The starting design is a nanobody (VHH) for which the modelling finds no confident way of sitting on its target, a SPOUT methyltransferase from Peptostreptococcaceae (the sequence may be just one domain).

Target: MNITIYQKRINNELFKPLKTEYINRIKKYCNINIQNEIFSIQNKQYFIRISKKANTISSTDFADKISSILTSGYSNIVFLTGDIISSHDDFEISVTKLKTSYEMEIIMLLEQIYRAFKINNNEVYHK

Starting nanobody: EVQLVESGGGVVQPGGSLRLSCVASRIFRRYSYMAWYRQTPGNQRDWLATIQGSGSTKYADSVKGRFTVSRDNAKNTVYLQMNSLRPEDTALYYCRDNFYVYWGQGTLVTVSS

Predicted complex (target, then binder):
């Protein structure tokens, strides 16, 4: 399974080590990459928009969501952040109701992806 | 497991209207996004419209202004009202539950003179 995060370019070096840490944790479960531009990908893709206007979702429902995508035959989950344009979105969520910097939103998304894999592998951290 | 059943397809003249229905086998969750797609032979399924649990909607440019999606959560039903139909709207129309990633079997719409 592949996860791609489309984000706007970030020049703030403070976030780079933390992004790398979470990417490395997630790599134990799947292929993950971050891109700045959408390229046409030939494999079946599921698009999730990260938006401040969308509803939040629990960590357990997010883990269940990821599992549902995999069991439906998708090989690629694509997270769209910022103002990245796509032809359509399959689903839309907010990481938090609180206002955060864009860079922090990316870090929180990465942590929640990692947490979802931990949950789906029976490593429960929350009730 | 969610089962989705589309209905309301048929043959209609250009400029005509049809209303499609999609009935789900269980109560929609508040996170649930429902969507309509269509497919012509030899092509991928094209997204047409999405409706959220809140009632918020989005439309593809090709159908904006002509198609309207709505939902009745009490009946577990999503509708697609199609107006000003054109021959290029001829397709198999699918309902999709975007949260659980389930598809219906489709209902055929033919627009011909």
């Amino acid at each position: 399974m592949n996860i791609t995060i489309y984000q706007k370019r970030i020049n703030n070096e403070l976030f780079k080590p933390l992004k790398t840490e979470y990417i490395n944790r997630i790599k134990k479960y799947c292929n993950i990459n971050i891109q700045n531009e959408i390229f046409s990908i030939q494999n079946k893709q599921y698009f999730i928009r990260i938006s401040k206007k969308a509803n939040t979702i629990s960590s357990t429902d997010f883990a269940d969501k990821i599992s549902s995508i995999l069991t439906s035959g998708y090989s690629n989950i694509v997270f769209l952040t910022g103002d990245i344009i796509s032809s359509h979105d399959d689903f839309e969520i907010s990481v938090t109701k609180l206002k955060t910097s864009y860079e922090m939103e990316i870090i929180m998304l990465l942590e929640q992806i990692y947490r979802a894999f931990k949950i789906n592998n029976n490593e429960v951290y929350h009730k | 497991e969610v089962q989705l059943v589309e209905s309301g397809g048929g043959v209609v003249q250009p400029g005509g209207s049809l209303r499609l229905s999609c009935v789900a086998s269980r109560i929609f969750r508040r996170y649930s996004y429902m969507a309509w797609y269509r497919q012509t032979p030899g092509n991928q399924r094209d997204w047409l419209a999405t409706i959220q649990g809140s009632g918020s909607t989005k439309y593809a440019d090709s159908v904006k202004g002509r198609f309207t999606v709505s939902r009745d959560n009490a009946k577990n039903t999503v509708y697609l009202q199609m107006n000003s139909l054109r021959p290029e709207d001829t397709a198999l129309y699918y309902c999709r539950d975007n949260f659980y990633v389930y598809w219906g079997q489709g209902t055929l719409v033919t627009v011909s003179s």

Numbering runs sequentially along each chain rather than following an antibody scheme. All structures and binding changes here are computed, and none has been checked by measurement. Each candidate is compared with the template, meaning the best design so far. Mutations are always in the nanobody.

The first candidate, Y31Q+Y33Q+S54T, scores below the starting design. It trades two CDR1 aromatics for amides and adds a methyl group in CDR2. Neither design has a reliable pose, so contacts cannot explain the difference.

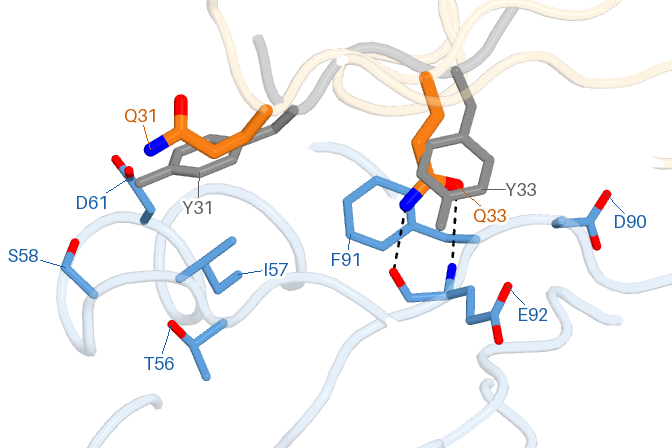
Y31Q and Y33Q with target T56, I57, D61, F91 and E92; in all close-ups the old side chain is gray, the new one orange and the target's residues blue. Here and below, any dashes link polar atoms that lie close in one sampled model; the description keeps to bonds found in a majority of the models.

R30K+V101D is predicted to be damaging. CDR1 keeps its positive charge and CDR3 gains an acid, but the binding mode stays unresolved.

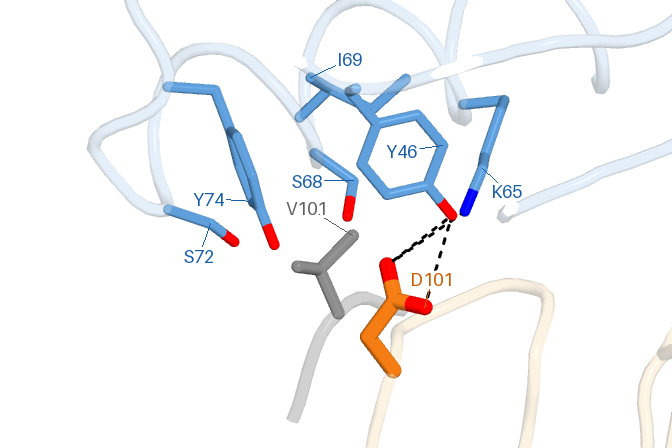
V101D with target Y46, K65, I69 and Y74.

With Y33L+V101T, the candidate scores below the template. Leucine replaces a CDR1 ring and threonine makes position 101 more polar, again without a dependable pose to interpret.

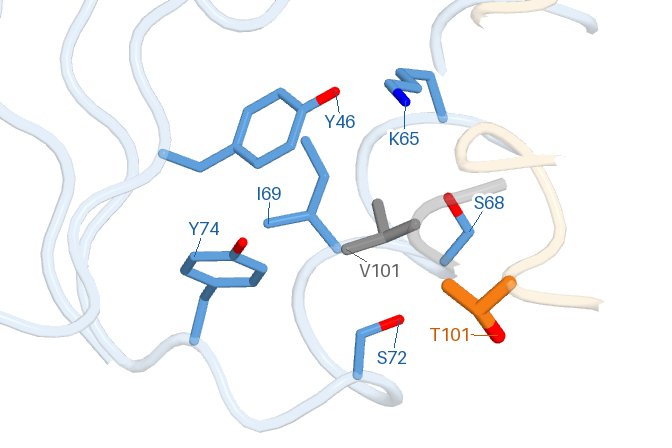
V101T with target Y46, K65, I69 and Y74.

Y33F+F99H is also predicted to be damaging. Removing a hydroxyl in CDR1 and putting a more polar ring in CDR3 leaves the placement uncertain.

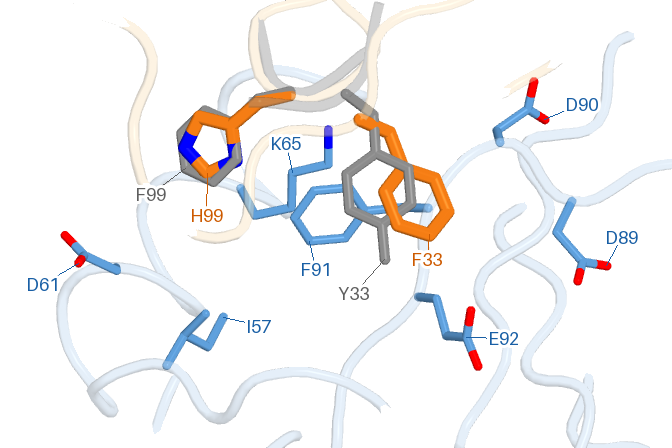
F99H and Y33F with target I57, D61, K65, F91 and E92.

R96F+Y100T scores below the template. CDR3 loses a positive charge, gains a ring at 96 and loses one at 100. There are still no trustworthy contacts, and the starting design remains the template.

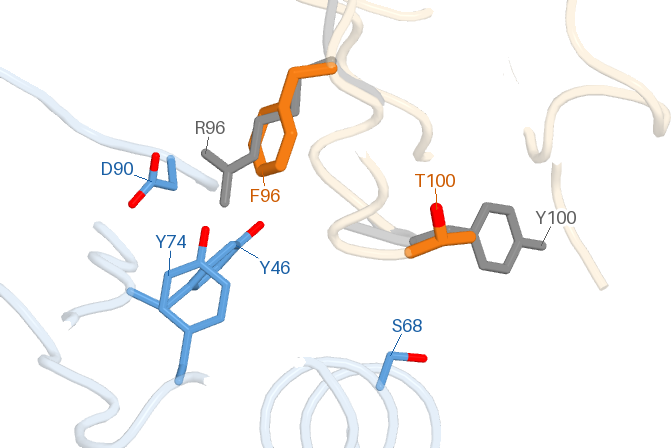
R96F and Y100T with target Y46, S68, Y74 and D90.

Y33Q+V101I is predicted to be advantageous and becomes the template. A confident pose now appears. In CDR1, Q33 lies against target strand residues F91 and E92 and hydrogen-bonds to the E92 backbone, a natural job for an amide. In CDR3, I101 nestles among target Y46, I69, S72 and Y74. Either could help anchor the nanobody, though Y33Q did not produce a pose in its earlier combination.

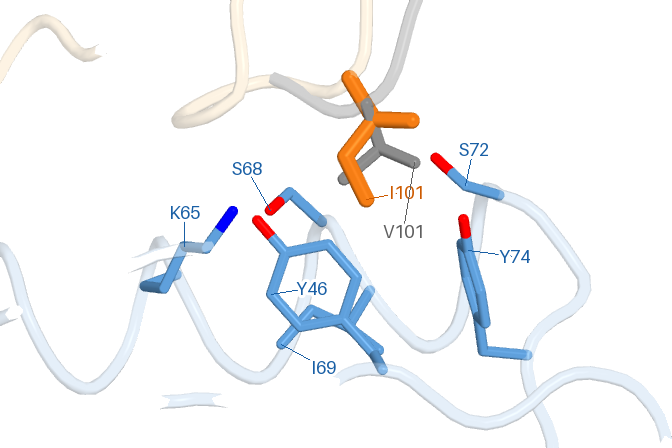
V101I with target Y46, I69, S72 and Y74.

G53P+F99Y scores far below the template, and the pose is lost. In CDR2, G53 only grazes target N55, but proline restricts the backbone. F99 rests against target I57, D61, K65 and F91, with backbone hydrogen bonds to K65 and S68. A stiffer loop or a hydroxyl in that snug site could be responsible.

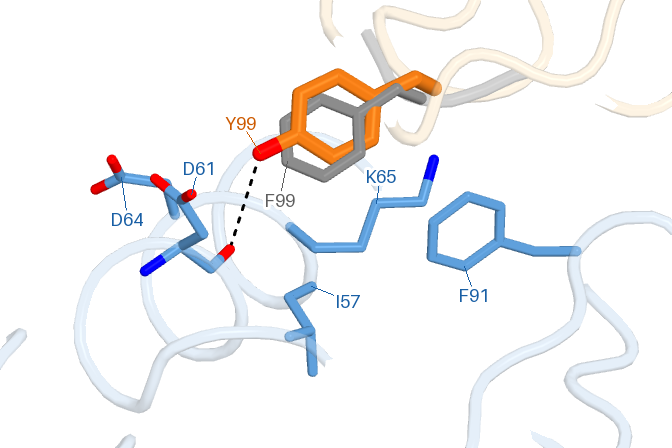
F99Y with target I57, D61, K65 and F91.

Y31Q+I101D scores above the template and replaces it. Y31 had lain against target I57 and D61, hydrogen-bonding to the latter, whereas Q31 just brushes T56. D101 gives up isoleucine's contacts with target I69, S72 and Y74, but adds a hydrogen bond to Y46 and a salt bridge to K65 on the helix.

Elsewhere, nanobody Q52, S54 and R96 gain contacts with target A54, N55 and the D90 backbone, respectively, while R30 and W47 lose theirs. The new polar pairing plausibly outweighs the lost packing. Both Q31 and D101 appeared in lower-scoring candidates earlier, so context seems to matter.

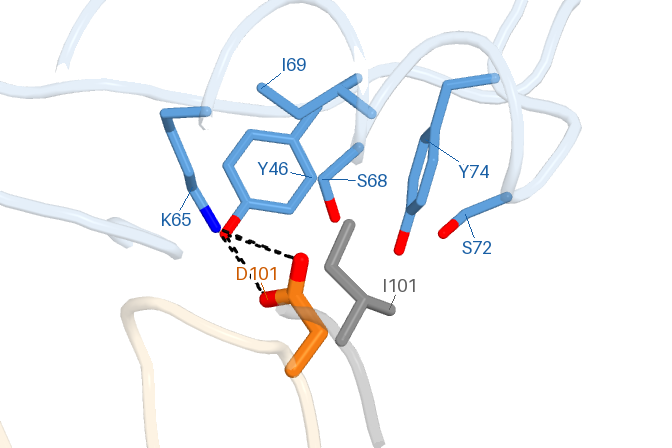
I101D with target Y46, K65, I69, S72 and Y74.

G53E+F99D is predicted to be severely damaging, with no reliable pose left. Aspartate removes the ring that touches target D61, K65 and F91, and may put a negative charge beside D61. The glutamate replacing glycine near target N55 could also contribute.

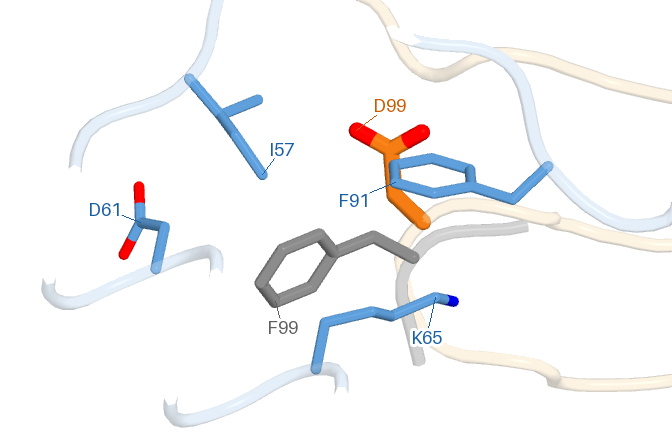
F99D with target I57, D61, K65 and F91.

For R96S+D101E, the candidate scores far below the template and its placement becomes uncertain. Serine is probably too short to replace R96's hydrogen bond to the target D90 backbone. Glutamate keeps the charge at 101, but its extra carbon may spoil the fit to target Y46 and K65.

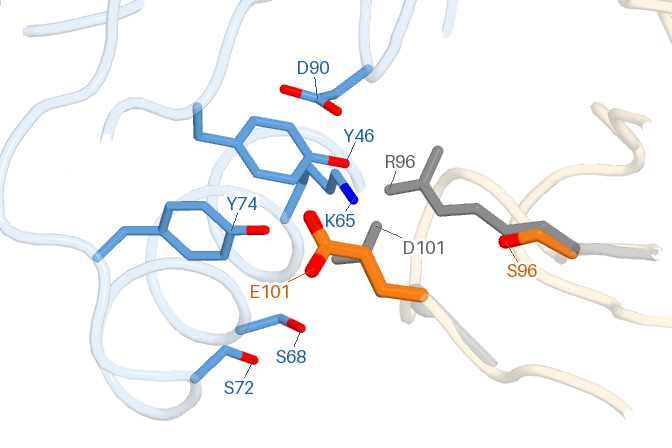
D101E and R96S, laid onto the template's pose, with target Y46, K65 and D90.

G53N+N98Y is predicted to be highly damaging, and again the pose disappears. In CDR3, N98 uses its backbone to hydrogen-bond to target Y46 and K65 while touching F91, and a bulky ring might dislodge it. Every replacement of G53 has now accompanied a large drop, though always alongside a CDR3 mutation.

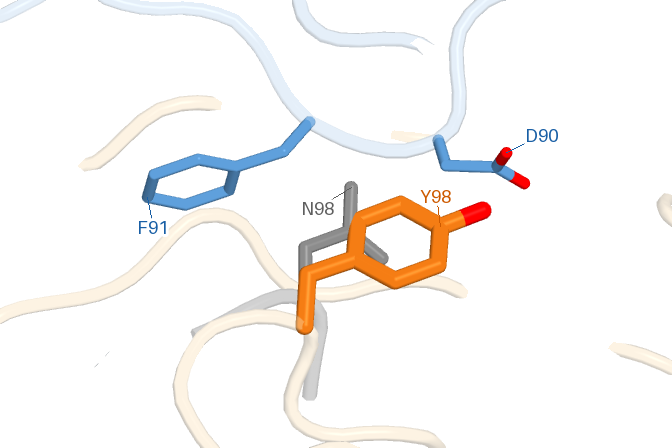
N98Y with target D90 and F91.

Q33S+D101L scores below the template, while keeping a pose. S33 still touches target F91, but its hydrogen bond goes to the backbone of D90 instead of E92. L101 leans on target Y46 and Y74, without the hydrogen bond or the K65 salt bridge. Nanobody R30, Q31 and W47 gain contacts as Q52, S54 and R96 lose them. Hydrophobic contact at 101 apparently does not make up for the lost polar bonds here.

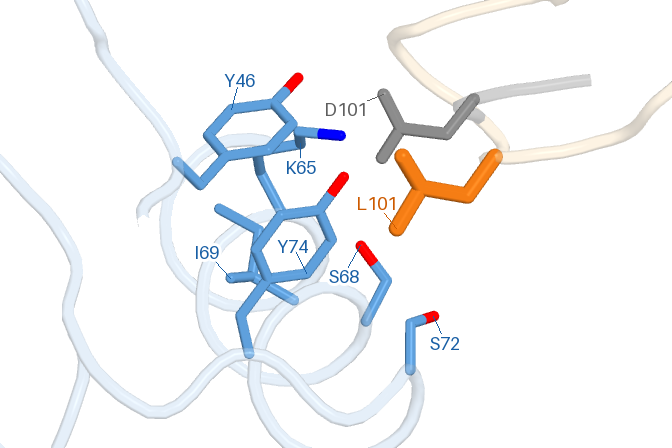
D101L with target Y46, K65 and Y74.

Q52L+S54T is predicted to be advantageous, and both CDR2 mutations enter the template. Where Q52 touched only target A54, L52 reaches K53, A54 and E92, whose carbon atoms offer leucine a nonpolar surface. T54 exchanges serine's hydrogen bond to target N55 for one to the K53 backbone, and sits against A54 and N55. Nanobody K58 also gains a salt bridge to target E92. A fuller fit to this target loop is the likely explanation.

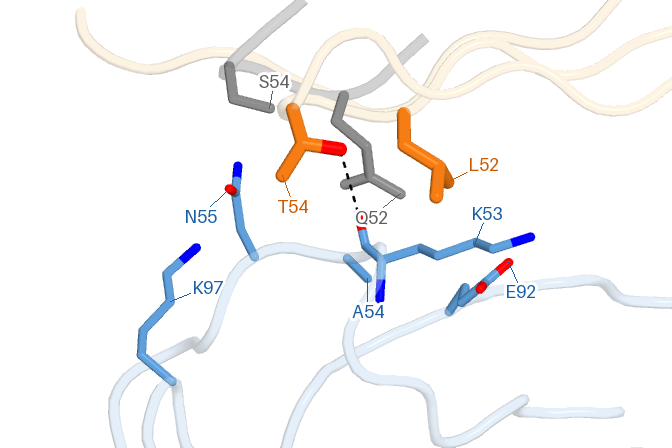
Q52L and S54T with target K53, A54, N55 and E92.

N98Y+D101S scores far below the template, with no dependable pose. Both mutated residues had bonded to target Y46 and K65, N98 through its backbone and D101 through its side chain. Serine cannot form the salt bridge, and tyrosine at 98 has now featured in two large drops, although never alone.

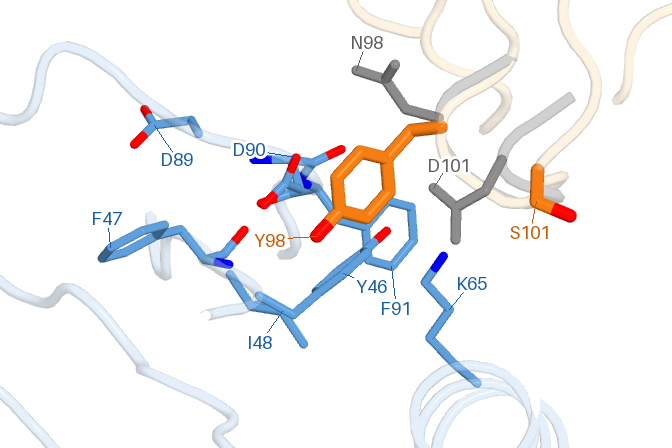
N98Y and D101S, laid onto the template's pose, with target Y46, K65, D90 and F91.

R30K+S32N+S56E scores above the template, and all three are carried forward. R30 had no lasting contact, whereas K30 lies against the target helix and forms a salt bridge with D61. Neighboring Q31 gains a hydrogen bond to the target T56 backbone and contact with F91. Position 32 stays out of steady contact, and position 56 only skims target K53 before and after. The contacts point to better seating of CDR1, but no mutation is tested separately.

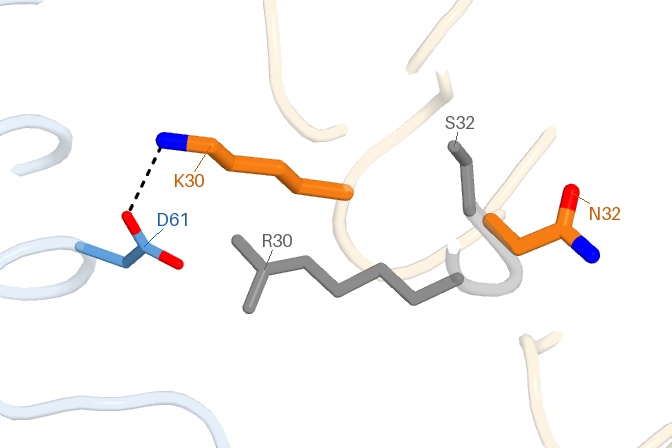
R30K and S32N with target D61, the old nanobody laid onto the new pose.

F28L+E56D is predicted to be damaging. Neither residue at 28 holds a contact, and the shorter acid at 56 still only grazes target K53. Yet K30 loses target D61 and Q31 loses its bond to T56, while N98 gains contact with D90. The effect looks indirect, perhaps because F28 supports the shape of CDR1.

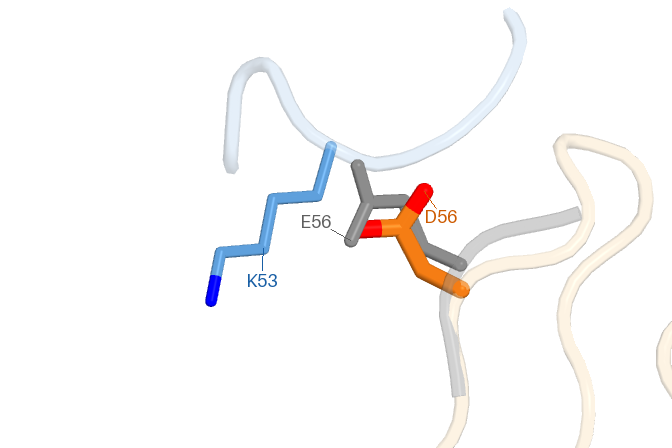
E56D with target K53.

With R96N+Y100I, the candidate scores far below the template. R96 holds target D90 by both a salt bridge and a backbone hydrogen bond, and the shorter, neutral asparagine keeps neither. Position 100 has no steady contact either way. CDR1 also rearranges: nanobody R29 takes over target D61, K30 bonds to N55 through its backbone, and Q31 lets go of T56. Losing the grip on D90 is a plausible main cause.

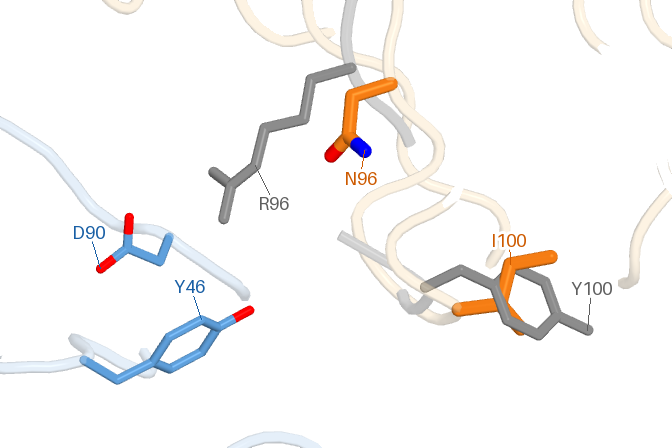
R96N and Y100I with target Y46 and D90.

N98R+F99H is predicted to be strongly damaging. R98 keeps hydrogen bonds to target K65 and D90 and lies against D90 and F91, but loses the backbone bond to Y46. H99 retains target K65 and F91 but no longer touches D61. The K30 salt bridge and Q31's bond to target T56 vanish too, suggesting that CDR3 helps position CDR1.

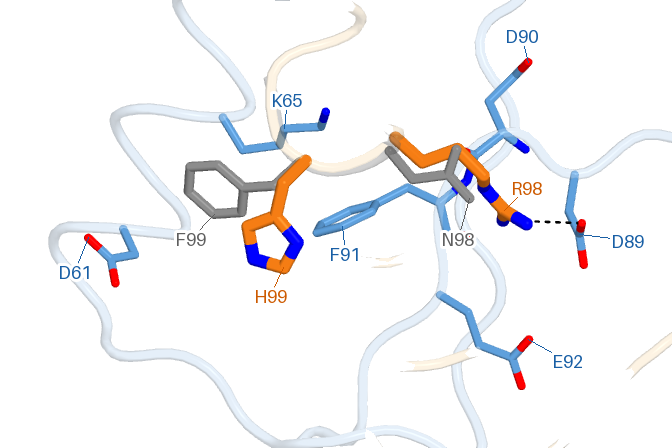
N98R and F99H with target D61, K65, D90 and F91.

The best design overall is therefore the template carrying R30K+Y31Q+S32N+Y33Q+Q52L+S54T+S56E+V101D. It scores far above the start and has a confident predicted interface.

Final nanobody: EVQLVESGGGVVQPGGSLRLSCVASRIFRKQNQMAWYRQTPGNQRDWLATILGTGETKYADSVKGRFTVSRDNAKNTVYLQMNSLRPEDTALYYCRDNFYDYWGQGTLVTVSS

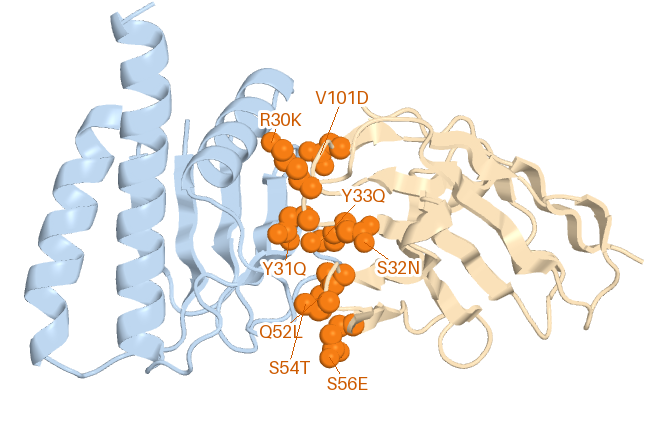
The whole final complex, with the target pale blue, the nanobody pale orange and side chains that differ from the start shown as orange spheres.

For this target, the predictions favor matched charges around a packed patch at target F91. In CDR3, that means a long, positive R96 for target D90, a short, acidic D101 for Y46 and K65, and a nonpolar F99 ring against D61 and F91. A compact N98 bonds to target Y46, K65 and D90. In CDR1, they favor K30 for target D61, and glutamines at 31 and 33 that flank F91 and bond to the T56 and E92 backbones. In CDR2, hydrophobic L52 and small, polar T54 fit the target's K53 to N55 loop. K58 pairs with target D89 and E92 despite the nearby positive R49, and framework W47 rests on target H88.

The predictions disfavor replacing G53 or R96, adding bulk at 98, making 99 more polar, and lengthening or neutralizing D101 once it is paired. Even residues with little target contact, such as F28 and E56, deserve care. Since every candidate combines mutations, these preferences are inferences, and a mutation that scores poorly before a pose is established can still belong in the best design.